Biochemist: The target is the flagellar assembly factor FliW from Actinomycetes, with this sequence: MTSTTDTPVSAPTIEFVSPIMGFAEHSAFHLVPLDEEGTLYSLRAADGTGVRLVVVAPLKFFPGYAPEIDDETVMKLDLRDATEAAVLNVVNVGDDPATATVNLLAPIVINHRTLQASQVVLVGTDLPLRAPLLAA

The starting design is an 86-residue minibinder: SKYLTKKEDAELNVYKFFLLLVQVYGDDPFEDGENRKKIFKKAKEFFGKKPDIDRKAVMKVVKEIKKKHPGELDVEKFFKDLEKRL

Where does it sit on FliW?

Structural biologist: Binder helix 1 lies against a largely hydrophobic surface that includes target Leu34, Leu40, Phe61, Val93, Pro97 and Leu134. Helix 2 brings acidic side chains to target Arg44 and Arg52, while helix 3 meets an acidic target loop containing Asp35, Glu36 and Glu37. All structures and binding effects here are computed estimates that experiments would have to confirm.

Biochemist: With that design as the template, what does p.Asp27Glu do in the first trial?

Structural biologist: Binder Asp27, in helix 2, hydrogen-bonds to target Ser42 and forms salt bridges with target Arg44 and Arg52. Predicted binding is greatly reduced, and the binder has no reliable placement. The charge is conserved, so the extra methylene probably pushes the carboxylate out of register with its partners.

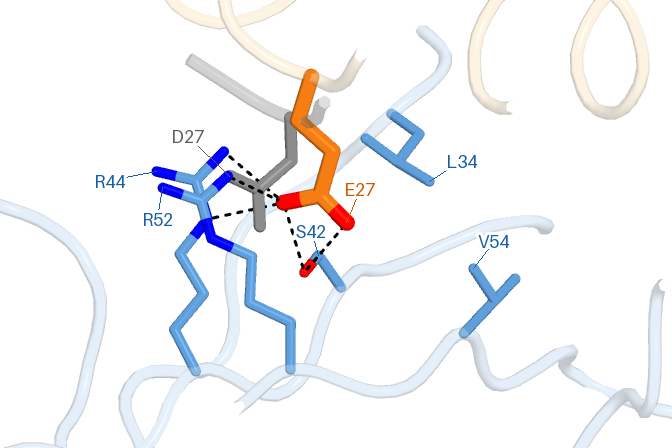
The p.Asp27Glu substitution, with the old side chain gray, the new one orange, and target Leu34, Ser42, Arg44, Arg52 and Val54 blue. Each close-up shows one of several predicted models, with close polar atoms joined by dashes; the description keeps to bonds found in a majority of the models.

Biochemist: What about p.Phe18Trp, in helix 1?

Structural biologist: Binder Phe18 rests against target Leu34 and Asp35. Tryptophan sharply reduces predicted binding. No convincing complex emerges, perhaps because the larger indole cannot fit beside that loop.

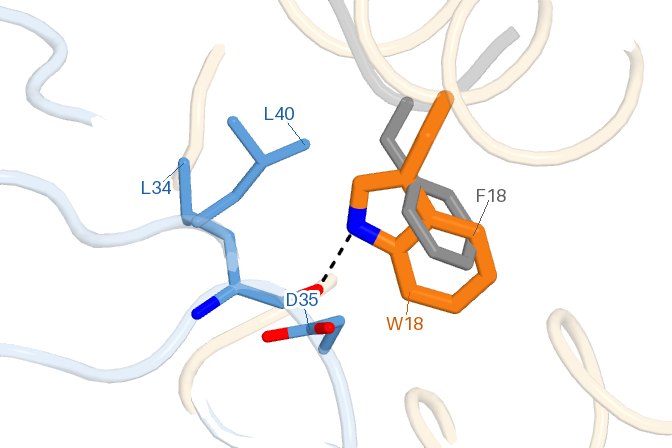
The p.Phe18Trp substitution beside target Leu34, Asp35 and Leu40.

Biochemist: Back at binder position 27, how does p.Asp27Tyr fare?

Structural biologist: It replaces the same aspartate that links target Ser42, Arg44 and Arg52. Predicted binding is heavily reduced, leaving the binder's position uncertain. Tyrosine is bulky and neutral; together with the glutamate result, this suggests the site needs a short acidic side chain.

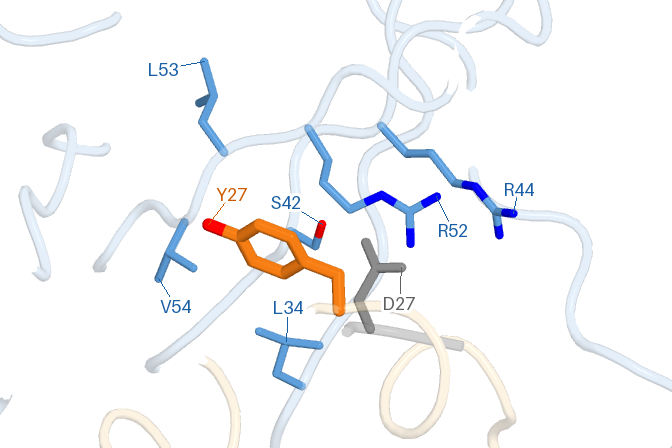
The p.Asp27Tyr substitution near target Ser42, Arg44, Arg52 and Val54.

Biochemist: And p.Arg36Lys, in helix 3?

Structural biologist: Binder Arg36 lies along target Pro33, Leu34 and Glu36, forming a salt bridge with the glutamate. With lysine, predicted binding is greatly reduced, and no trustworthy contacts can be read. Positive charge alone seems insufficient; arginine's flat guanidinium group may allow packing and ion pairing at once.

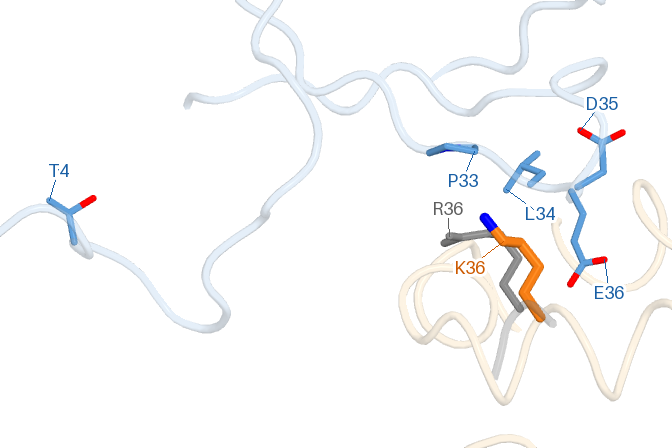
The p.Arg36Lys substitution with target Pro33, Leu34, Asp35 and Glu36.

Biochemist: What happens one turn along, with p.Phe40Ile?

Structural biologist: The ring of binder Phe40 covers target Asp35, Glu36 and Glu37. This trial shows a large reduction in predicted binding, with no well-defined docking. Isoleucine is also hydrophobic, but its shorter, branched shape probably cannot cover the loop as a flat ring does.

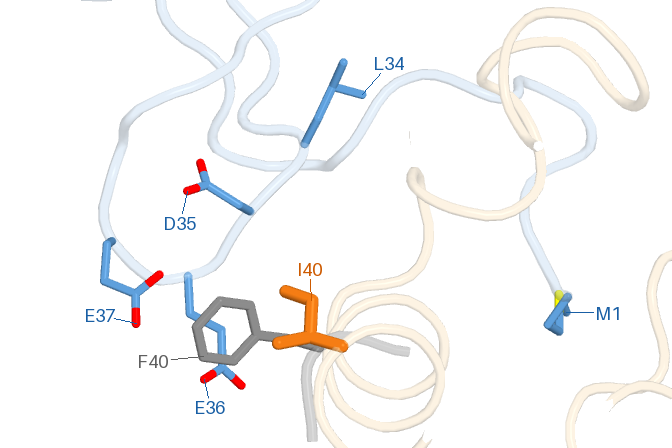
The p.Phe40Ile substitution beside target Leu34, Asp35, Glu36 and Glu37.

Biochemist: How about p.Lys37Asn?

Structural biologist: Binder Lys37, also in helix 3, leans on target Glu36. Predicted binding is strongly reduced, and the arrangement of the complex becomes doubtful. Asparagine gives up both reach and positive charge beside an acidic loop, and it suits helices less well. Any of these could contribute.

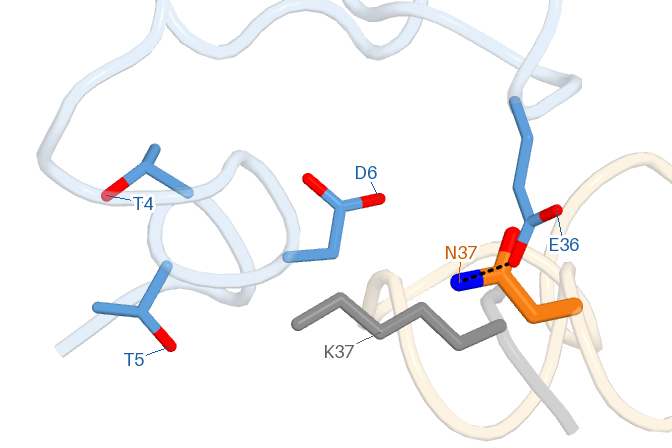
The p.Lys37Asn substitution with target Thr4, Thr5, Asp6 and Glu36.

Biochemist: What does p.Lys16Arg do?

Structural biologist: In helix 1, binder Lys16 contacts target Leu134. Arginine greatly reduces predicted binding, and the binder cannot be placed with confidence. Since the charge stays the same, the broader tip may be hard to accommodate near the end of the target chain.

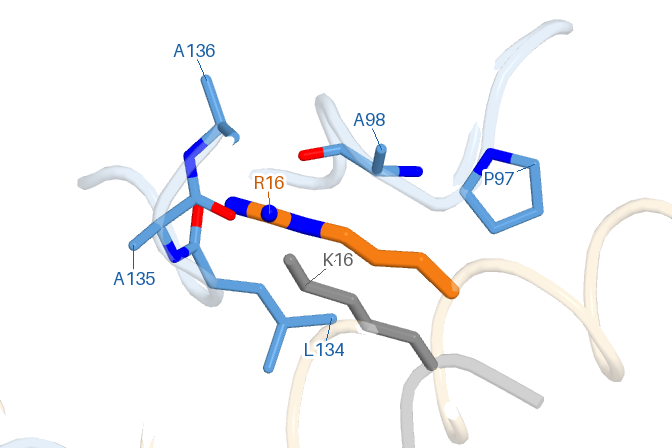
The p.Lys16Arg variant overlaid on the template's pose, with target Pro97, Ala98, Leu134, Ala135 and Ala136.

Biochemist: And p.Val58Ile, in helix 4?

Structural biologist: Binder Val58 has no consistent contact with the target. Predicted binding is essentially unchanged. Isoleucine makes no lasting contact either, which likely explains the indifference. The starting design remains the template.

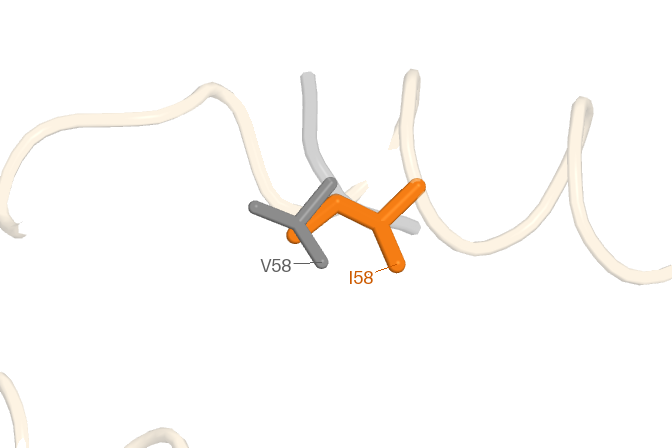
The p.Val58Ile substitution, with no target residue near enough to be drawn.

Biochemist: How does p.Asp28Glu fare?

Structural biologist: Binder Asp28, in helix 2, forms a salt bridge with target Arg44. Predicted binding is improved, and this variant becomes the template. Glu28 only grazes that arginine, so the contacts do not explain the gain. Glutamate's greater preference for helices is one possibility.

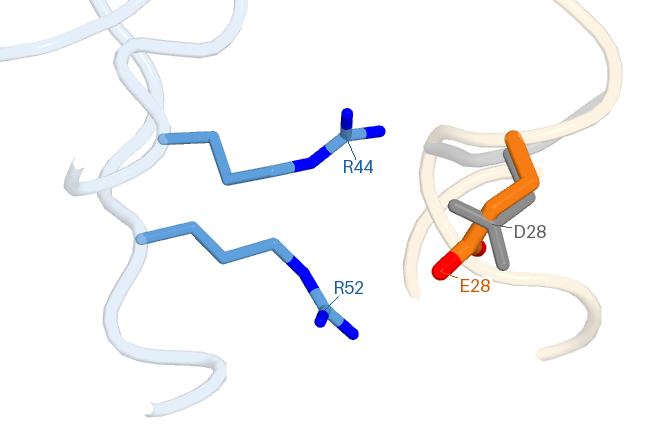
The p.Asp28Glu substitution near target Arg44 and Arg52.

Biochemist: On that template, what about p.Arg36Asn?

Structural biologist: Binder Arg36 still rests on target Pro33 and Leu34 and pairs with target Glu36. Here predicted binding is severely reduced, with no dependable bound structure. Asparagine is short and neutral, but lysine also fares poorly, so the position appears to need arginine's particular reach and shape.

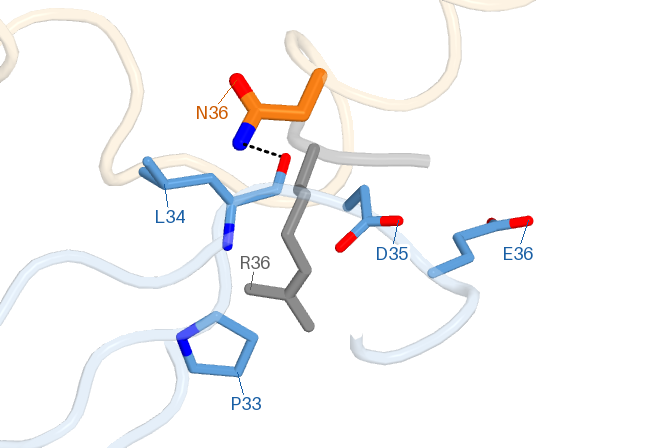
The p.Arg36Asn substitution beside target Pro33, Leu34, Asp35 and Glu36.

Biochemist: What comes of p.Leu20Trp?

Structural biologist: Binder Leu20, in helix 1, touches target Pro97. The substitution greatly reduces predicted binding and leaves the docking unresolved. The indole may crowd the target loop carrying that proline.

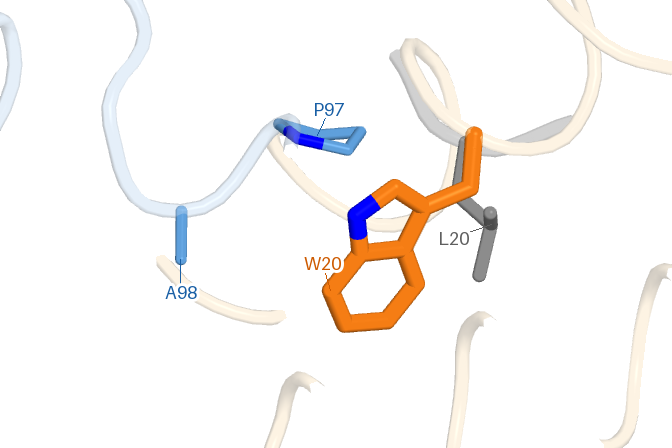
The p.Leu20Trp substitution with target Pro97 and Ala98.

Biochemist: And p.Arg55Phe?

Structural biologist: Binder Arg55, in helix 4, only brushes target Ala98 and Ala136. Predicted binding is greatly improved, so the substitution joins the template. Binder Phe55 settles against target Pro97, and the favorable packing of an aromatic ring on proline is a plausible reason.

Helix 1 contacts shift too. Binder Tyr15 and Leu19 gain contact with target Leu134, and binder Lys16 with target Pro97. Meanwhile, binder Leu12 loses target Phe61, and binder Leu20 loses target Pro97.

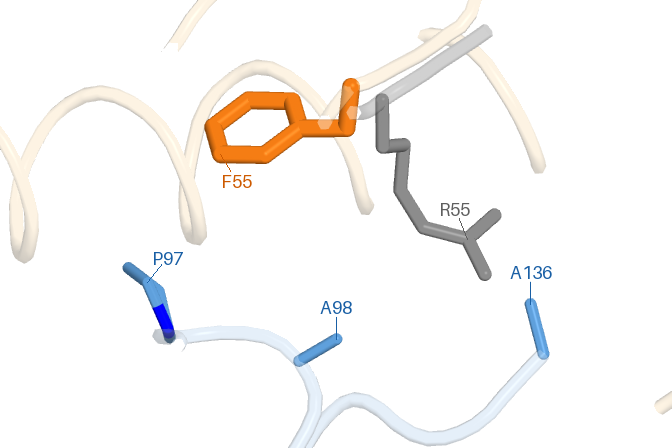
The p.Arg55Phe substitution near target Pro97, Ala98 and Ala136.

Biochemist: What happens with p.Phe18Leu?

Structural biologist: In this template, binder Phe18 lies against target Asp35. Leucine improves predicted binding and is carried forward. It keeps that contact and adds target Leu40, while binder Leu12 picks up target Ala136. Given the tryptophan result, this spot seems to favor a compact hydrophobic side chain.

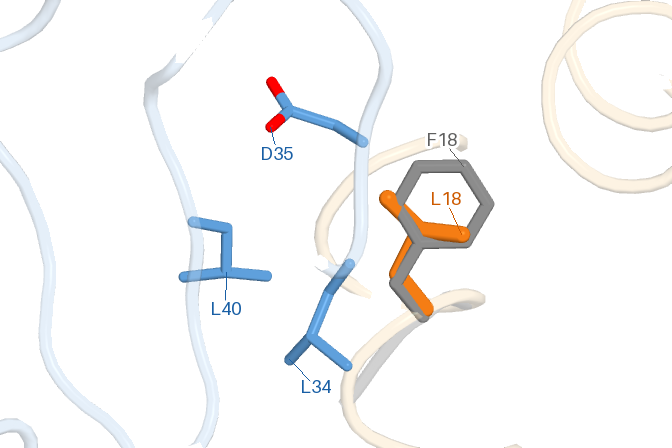
The p.Phe18Leu substitution beside target Leu34, Asp35 and Leu40.

Biochemist: How about p.Lys16Ala?

Structural biologist: Binder Lys16 now contacts target Pro97, Ala98 and Leu134. Predicted binding is about the same, so the template keeps lysine. Alanine hardly reaches those residues. Binder Leu20 regains target Pro97, while binder Leu12 and Tyr15 lose target Ala136 and Leu134, respectively. The lysine's contacts appear dispensable, which fits the idea that arginine's difficulty here is its bulk.

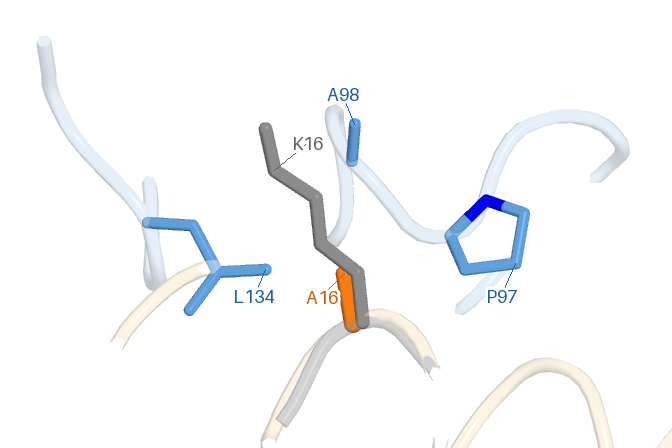
The p.Lys16Ala substitution with target Pro97, Ala98 and Leu134.

Biochemist: What does p.Phe40Arg do?

Structural biologist: Binder Phe40 still spans target Asp35, Glu36 and Glu37. Predicted binding is sharply reduced. Arginine only skims target Asp35 and Glu37. Elsewhere, binder Glu11 loses its salt bridge to target Lys60, and binder Tyr15 loses packing against target Asp35 and Leu134. As with isoleucine, losing the ring is the likely cost, and a complementary charge does not make up for it.

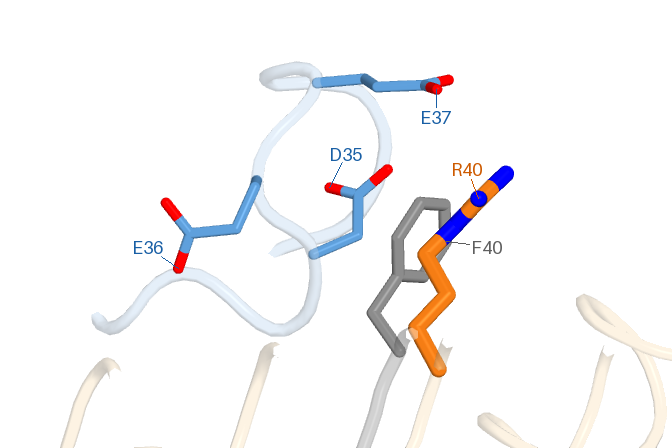
The p.Phe40Arg substitution beside target Asp35, Glu36 and Glu37.

Biochemist: And p.Leu12Arg?

Structural biologist: Binder Leu12, in helix 1, sits against target Leu134 and Ala136. This trial leaves predicted binding effectively unchanged, and leucine stays. Arginine touches the same residues, probably because its aliphatic stem can stand in for leucine.

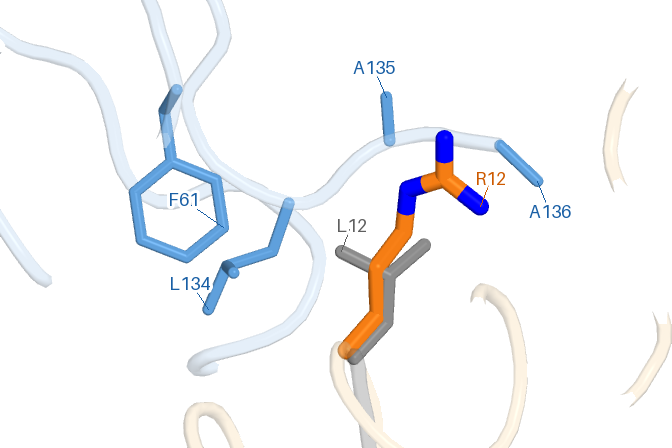
The p.Leu12Arg substitution near target Phe61, Leu134, Ala135 and Ala136.

Biochemist: Which design is best overall?

Structural biologist: The one carrying p.Phe18Leu, p.Asp28Glu and p.Arg55Phe. Its predicted binding is greatly improved over the start, and its interface is modelled with confidence. Its sequence is: SKYLTKKEDAELNVYKFLLLLVQVYGDEPFEDGENRKKIFKKAKEFFGKKPDIDFKAVMKVVKEIKKKHPGELDVEKFFKDLEKRL

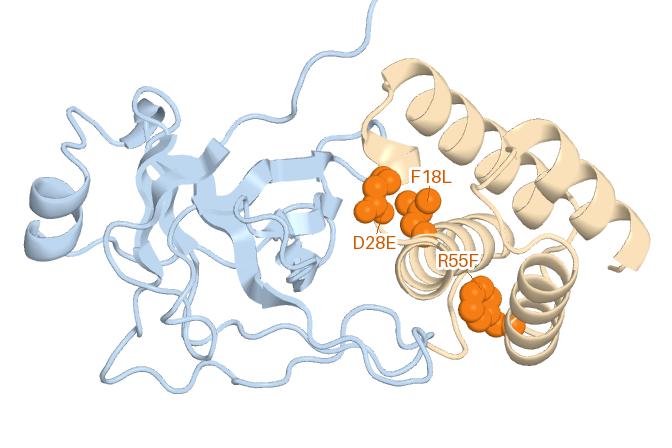
The whole final complex, with the target pale blue, the binder pale orange, and side chains that differ from the start as orange spheres.

Biochemist: So what does this target want from a binder?

Structural biologist: The predictions favor a hydrophobic face on helix 1 with closely fitted charges around it. Binder Tyr15 hydrogen-bonds to target Asp35 and lies against target Leu40 and Phe61, binder Leu19 meets target Leu40, Val54, Val93 and Pro97, and binder Gln23 hydrogen-bonds to the backbone of target Gly94. No trial varies those three, so their importance is inferred from contacts alone.

Among the binder positions tested, the predictions favor leucine at 18, phenylalanine at 55 against target Pro97, and phenylalanine at 40 over the target's acidic loop. They also favor a short aspartate at binder position 27, facing target Ser42 and Arg44, and binder Arg36 and Lys37 beside target Glu36. Glutamate is preferred at binder position 28, for reasons that remain unclear. There is some freedom in the binder for arginine at 12, alanine at 16 and isoleucine at 58.

The substitutions to avoid in the binder are tryptophan at 18 or 20, arginine at 16, and loss of the ring at 40. Keeping the charge is no safeguard at binder positions 27 and 36, where predicted binding appears to depend on side-chain length and shape as well.